The target is an acyl carrier protein from Paraburkholderia.

Target sequence: MIETAVQKAIALQFGLGDASVNLDAPLSEYDADSLDLVELVMTIEDELDIEIPDDEFGDITLGTKLAGLTGRKLVEIATKFKG

Starting minibinder sequence: SRDEIEKEKFLKELKKSLKKLNKEIIDMVKYHAGGNKYLLKRLDVLMDRVYEVQEESLKKIEGATVEEAKEIAIALIEELLSLAKEELRIVKAQ

Predicted structure:
């Protein structure tokens, strides 16, 4: 399930152990930077066996630190590319 | 002119963002490379390419309107993230 895969990826990326991830919390809550996002997306791609084009994220990272990006948004993007 | 002033402000902020992104790329790749000298040499090569791509884009911005500069900057960021992603795939597969 896409939501579960995204929750697990966030937990893995930020060392949240068995904690339930709130998909509506911004990733900035975990002090995420642009490369944390890159690695998180790579984990999601591997778990779901999909490819998410890099152009989904370019303007999000320009001059900002993820502009309030949430796990919910990542679920939306992953759903777009999961066949 | 006003457009020139706006472009100079944008360029200053872009250069700050690029310095920060460069550090983030280096830190993330080093984290996964550990002390592996081959992977650290690959990082040196990657950063040469990162700097080259940045220099090319900054030159294009010199002759651009402020709106064109923003589009060039977005494309630059996309390319840099793509380069970082490919390197991370290699480093993490080791």
């Amino acid at each position: 399930m896409i939501e579960t895969a995204v929750q697990k990826a966030i937990a893995l990326q930020f060392g949240l152990g068995d904690a339930s991830v709130n998909l509506d919390a911004p990733l900035s809550e975990y002090d995420a930077d642009s490369l944390d996002l890159v690695e998180l997306v790579m984990t999601i791609e591997d778990e779901l066996d999909i490819e998410i084009p890099d152009d989904e994220f370019g303007d999000i990272t320009l001059g900002t630190k993820l502009a309030g990006l949430t796990g919910r948004k990542l679920v939306e993007i992953a759903t777009k590319f999961k066949g | 002119s006003r457009d020139e002033i706006e472009k100079e402000k944008f360029l200053k902020e872009l250069k700050k963002s690029l310095k920060k992104l460069n550090k983030e790329i280096i830190d993330m790749v080093k984290y996964h490379a550990g002390g592996n000298k081959y992977l650290l040499k690959r990082l040196d090569v990657l950063m040469d390419r990162v700097y080259e791509v940045q220099e090319e884009s900054l030159k294009k911005i010199e002759g651009a309107t402020v709106e064109e500069a923003k589009e060039i900057a977005i494309a630059l960021i996309e390319e840099l993230l793509s380069l970082a992603k490919e390197e991370l795939r290699i480093v993490k597969a080791q």

All structures and binding outcomes described here were predicted by computation, and none was measured.

The first variant carried K70M in the binder's third helix, where Lys70 only grazed the target's Leu62. It was expected to be a much weaker binder than the starting design, and no reliable bound structure emerged. So marginal a contact does not explain the loss.

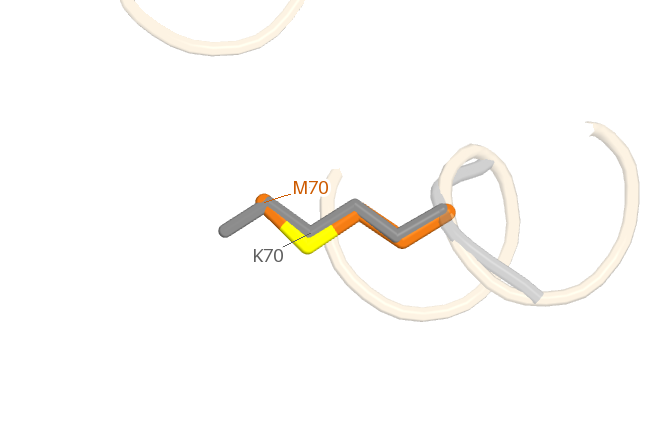
K70M is overlaid on the starting pose, with no target residue near enough to draw, in the scheme used for all close-ups: old side chain gray, new one orange, target residues blue. Each close-up shows one of several predicted models, with close polar atoms joined by dashes; some don't hold up in repeat predictions, and the text doesn't count them.

S82N+L88W altered the same helix, where Ser82 hydrogen-bonded to the target's Asp54 and Leu88 rested against its Met42. The pair was predicted to be severely damaging, and the model could not place the binder with confidence. The larger side chains may have crowded the interface, though neither was tested alone.

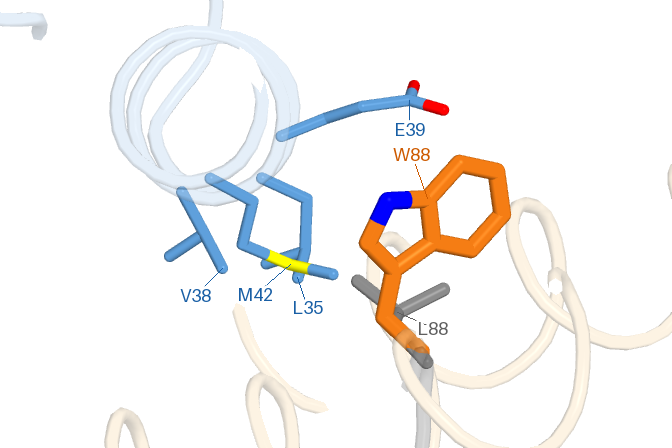
L88W is overlaid on the starting pose beside target Leu35, Val38, Glu39 and Met42.

E67K+E78A replaced two glutamates of the third helix: Glu67 had no consistent partner, while Glu78 lay against the target's Asp55. This variant ranked better and became the best design so far. Ala78 kept the Asp55 contact and Lys67 stayed clear of the target. The binder's Ile74 gained target Gly58 and Ser82 packed against Asp54, while Ala73 lost Leu62. Both mutations made the binder less negative, which probably suited this acidic target.

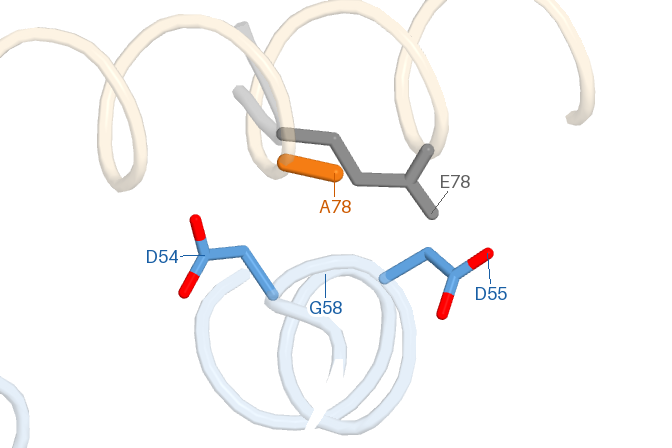
E78A is shown with target Asp54, Asp55 and Gly58.

On that background, I77H changed a third-helix isoleucine that touched the target's Gly58 and Thr61. The mutation was predicted to be tolerated, with no clear gain, and was not kept. His77 additionally reached Leu62, but the binder's Phe10 lost that same residue, and the changes may have cancelled.

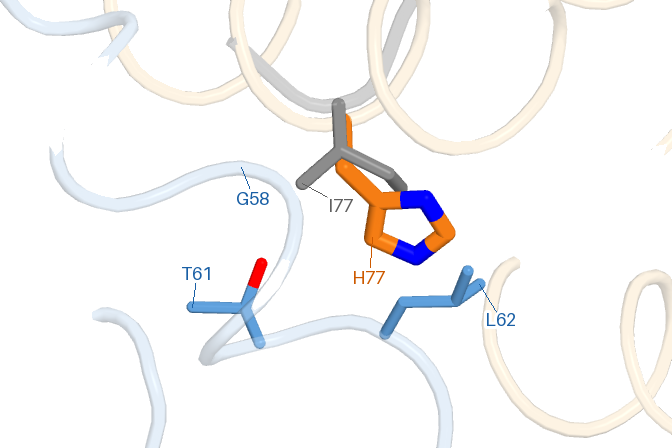
I77H is shown with target Gly58, Thr61 and Leu62.

In A78P+L81Y, the residues replaced were Ala78, next to the target's Asp55, and Leu81, which packed against its Val38 and Phe57. By the model, this variant was far less likely to bind, and its placement was uncertain. Proline may have distorted the helix, or tyrosine may have been too large for the hydrophobic site.

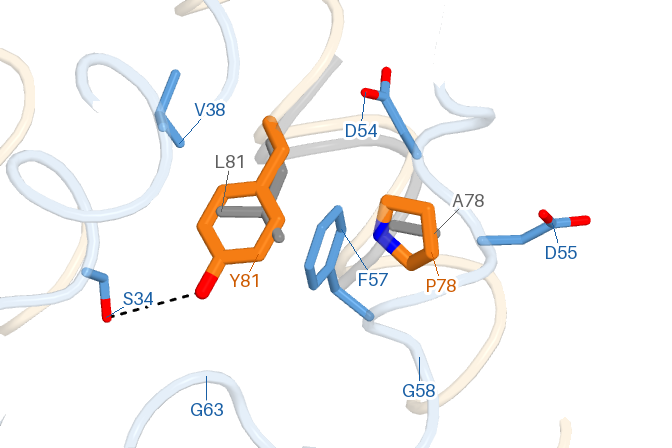
A78P+L81Y is shown with nearby target residues, including Val38, Asp55 and Phe57.

I77M returned to the isoleucine facing target Gly58 and Thr61. The variant was expected to be a much stronger binder and became the best design so far. Met77 extended to Leu62, while the binder's Ala73 regained Leu62 and Leu81 gained Thr61. Histidine had reached the same residues without benefit, so the advantage probably came from a flexible, nonpolar chain fitting this patch more closely.

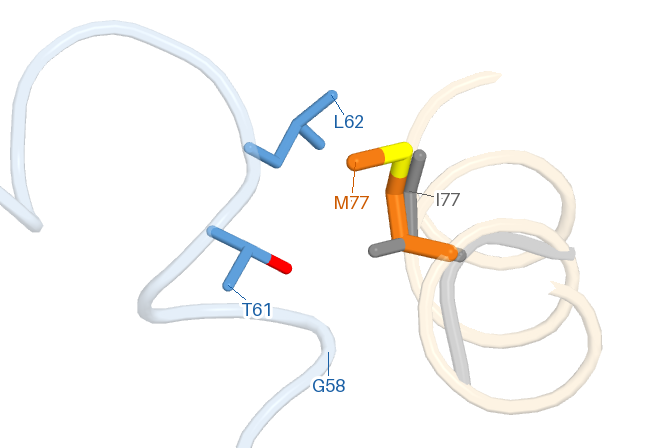
I77M is shown with target Gly58, Thr61 and Leu62.

M28R lay in the binder's first helix, where Met28 packed against the target's Leu35 and Glu39. It was predicted to be advantageous and was carried forward. Arg28 preserved that packing and added salt bridges to Asp33, Asp36 and Glu39. Arginine seemed well matched to a leucine ringed by acids, offering a hydrocarbon stem to the former and a positive tip to the latter.

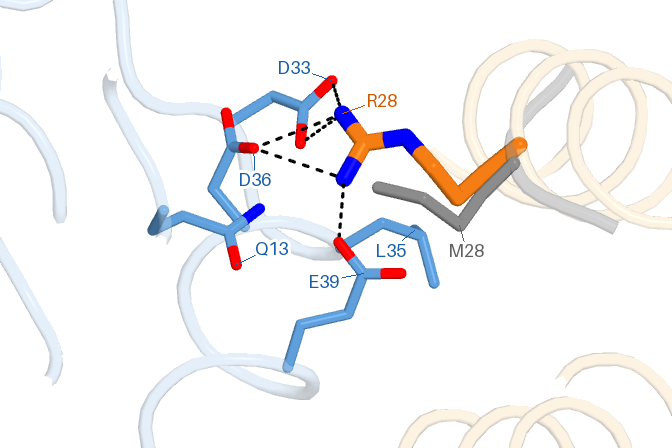
M28R is shown with target Gln13, Asp33, Leu35, Asp36 and Glu39.

L14I+E24N also concerned the first helix. Leu14 brushed the target's Leu62, and Glu24 lay against Leu35 and the like-charged Asp33. The variant ranked worse than the best design so far. Ile14 packed onto Leu62 and Asn24 kept its neighbours without the charge conflict, so the contacts did not explain the decline. Both new residues favor helices less than the old ones, which may have mattered.

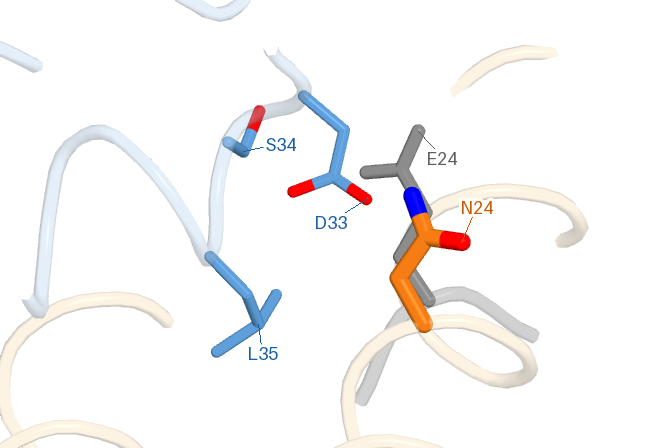
E24N is shown with target Asp33, Ser34 and Leu35.

A73G+I74P changed adjacent third-helix residues, with Ala73 resting on the target's Leu62 and Ile74 on its Gly58 and Asp59. The model judged this variant more likely to bind, making it the best design so far. Gly73 scarcely met Leu62, but Pro74 packed against both Leu62 and Asp59. In the first helix, Glu13 gained target Gly63 and Ile25 loosened from Leu35. Glycine and proline usually destabilize helices, but here they may have allowed a small, favorable repositioning.

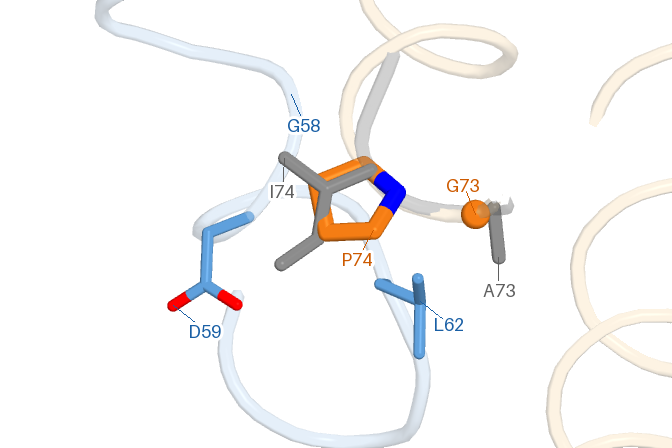
A73G+I74P is shown with target Gly58, Asp59 and Leu62.

S17E+E24D replaced two first-helix residues that were hydrogen-bonded to the target's backbone, Ser17 at Gly63 and Glu24 now at Ser34. A weaker binder was expected, and the pair was discarded. Both hydrogen bonds disappeared, and Asp24 still sat near the like-charged Asp33. The binder's Phe10 and Glu13 also lost Leu62 and Gly63, respectively, although Ile25 regained Leu35. The backbone bonds probably depended on side chains of the original lengths.

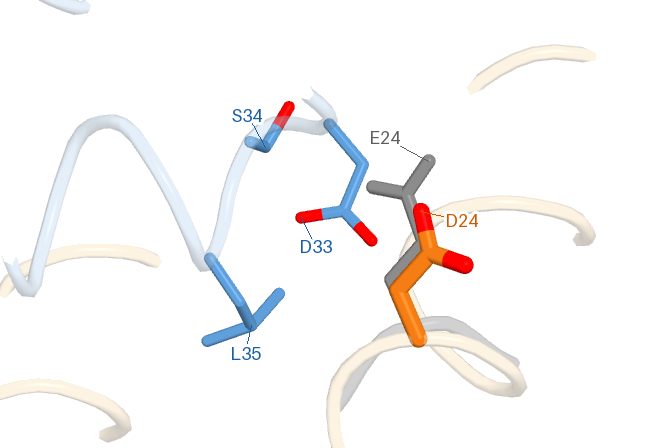
E24D is shown with target Asp33, Ser34 and Leu35.

L21A+R28T shortened Leu21, which lightly touched the target's Ser34 and Leu35, and Arg28, which bridged to Asp33, Asp36 and Glu39. The combination was predicted to be damaging. Ala21 had no lasting contact and Thr28 retained only Leu35. Elsewhere, the binder's Ile25 gained Leu35 and Leu88 lost Glu39. The missing salt bridges were the likeliest cause, given the earlier benefit of M28R alone.

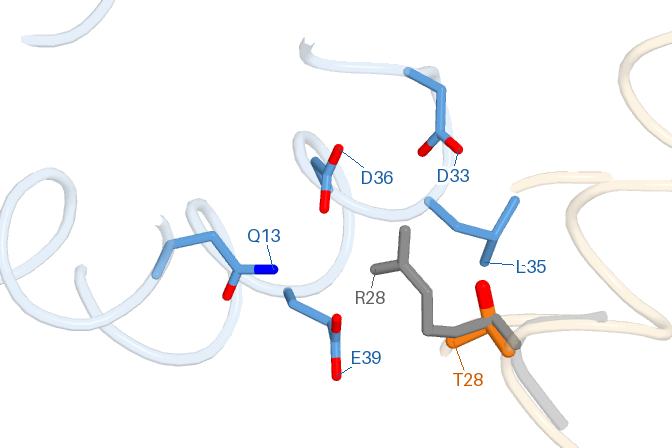
R28T is shown with target Gln13, Asp33, Leu35, Asp36 and Glu39.

E13S+L81E involved Glu13, which lay against the target's Leu62 and Gly63, and Leu81, which sat among its Val38, Phe57 and Thr61. This variant ranked far worse and yielded no dependable complex. Burying a carboxylate in a largely nonpolar site was probably costly, though a contribution from E13S could not be excluded.

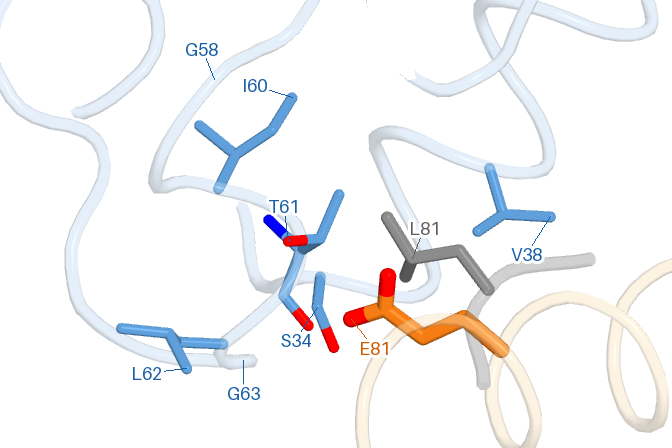
L81E is shown with nearby target residues, including Val38, Ile60, Thr61 and Leu62.

I25V trimmed a first-helix residue that only skimmed the target's Leu35. Predicted binding was essentially unchanged, and isoleucine was retained. Val25 did pack against Leu35, but apparently either branched hydrophobic residue sufficed here.

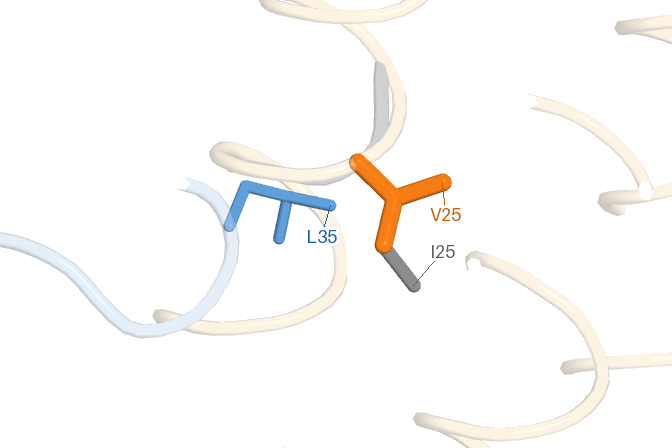
I25V is shown with target Leu35.

A78S added a hydroxyl group to the alanine beside the target's Asp55. The variant ranked about level with the best design so far and did not replace it. Ser78 hydrogen-bonded to the backbone of Asp54 and Gly58, perhaps gaining only enough to offset the water those groups gave up.

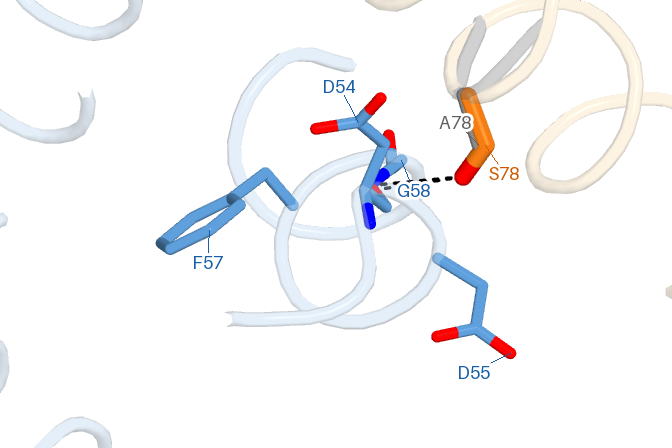
A78S is shown with target Asp54, Asp55, Phe57 and Gly58.

F10W+M77F enlarged two binder residues that met on the target's Leu62, with Met77 also covering Gly58 and Thr61. The model rated it less likely to bind. Phe77 kept the same partners, but Trp10 made only slight contact with Leu62, and Glu13 lost Gly63. Bulky, rigid rings may have fitted this patch less well, although their separate effects were unknown.

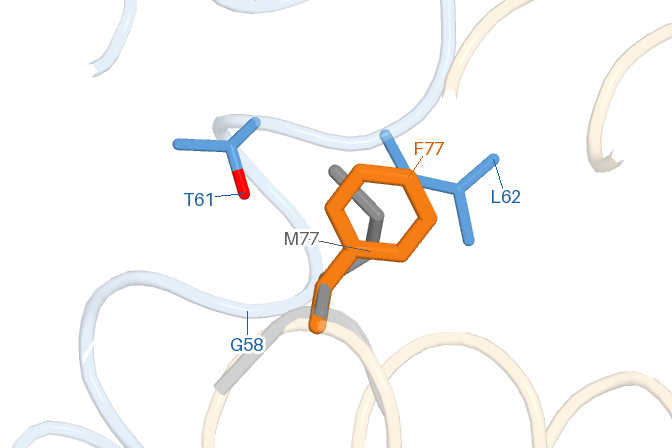
M77F is shown with target Gly58, Thr61 and Leu62.

A78G removed the methyl group that touched the target's Asp55. It was predicted to be tolerated without improving the design, so alanine stayed. Gly78 made only glancing contact with Asp54, Asp55 and Gly58. Together with A78S, this suggested that the position needed little more than a small, helix-compatible residue.

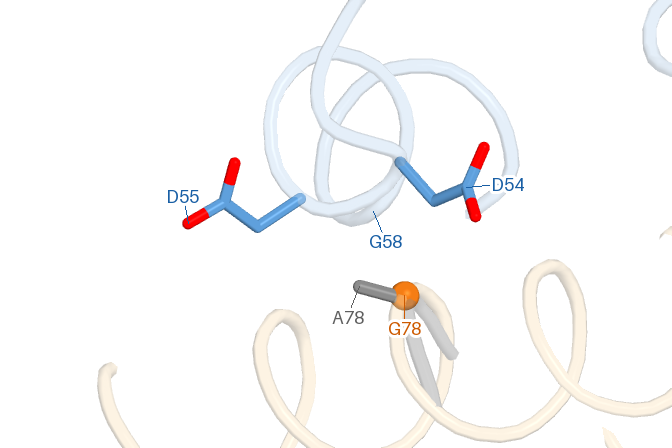
A78G is shown with target Asp54, Asp55 and Gly58.

K85I replaced a third-helix lysine that packed against the target's Val38 and Met42 and formed salt bridges with Glu45 and Asp54. A much weaker binder was expected, and no convincing bound arrangement was found. Isoleucine could supply hydrophobic surface but neither the reach nor the charge of lysine, which probably left those acids without this partner.

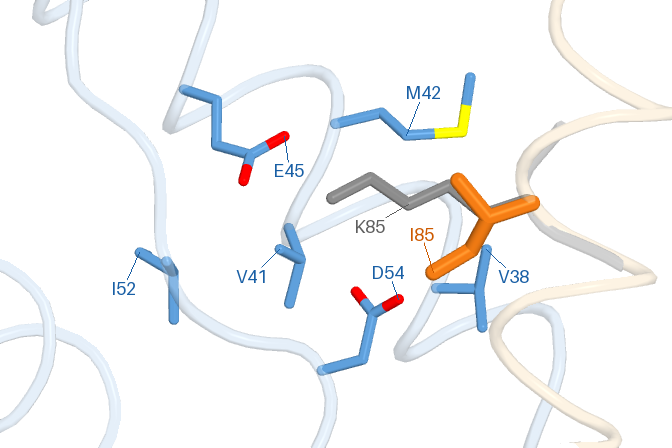
K85I is shown with target Val38, Val41, Met42, Glu45, Ile52 and Asp54.

The best design overall carried M28R+E67K+A73G+I74P+M77M's precursor change I77M together with E78A. It ranked far better than the starting design, and its interface was predicted with confidence.

Final sequence: SRDEIEKEKFLKELKKSLKKLNKEIIDRVKYHAGGNKYLLKRLDVLMDRVYEVQEESLKKIEGATVKEAKEIGPALMAELLSLAKEELRIVKAQ

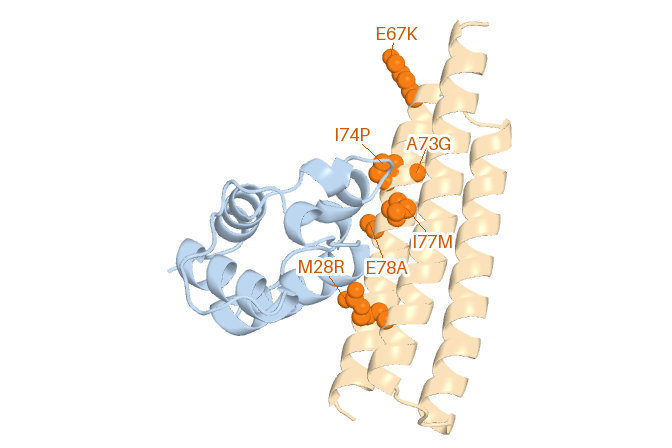
The final complex is shown with the target in pale blue, the binder in pale orange and the mutated side chains as orange spheres.

The predictions favored a binder that covered the target's hydrophobic patches and met the surrounding acids with long, positive side chains. Arg28 served target Leu35, Asp33, Asp36 and Glu39 in this way, and Lys85 served Val38, Met42, Glu45 and Asp54, with single mutations supporting both choices. The binder's Arg89, His32 and Lys92 added polar contacts to Glu45 and Glu39 but were never varied.

At the nonpolar centre, the model preferred flexible Met77 against target Gly58, Thr61 and Leu62, with Leu81 over Val38 and Phe57 and Leu88 beside Met42. It accepted alanine, serine or glycine at binder position 78, and favored Gly73 and Pro74 as a pair. The best design also kept the hydrogen bonds of Ser17, Glu24 and Ser82, as well as Lys70, whose role remained unexplained. The predictions argued against removing the positive charge at 28 or 85 and, on the evidence of paired mutations only, against shortening Glu24, placing an acid at 81 or introducing larger aromatic residues at 10, 77, 81 or 88.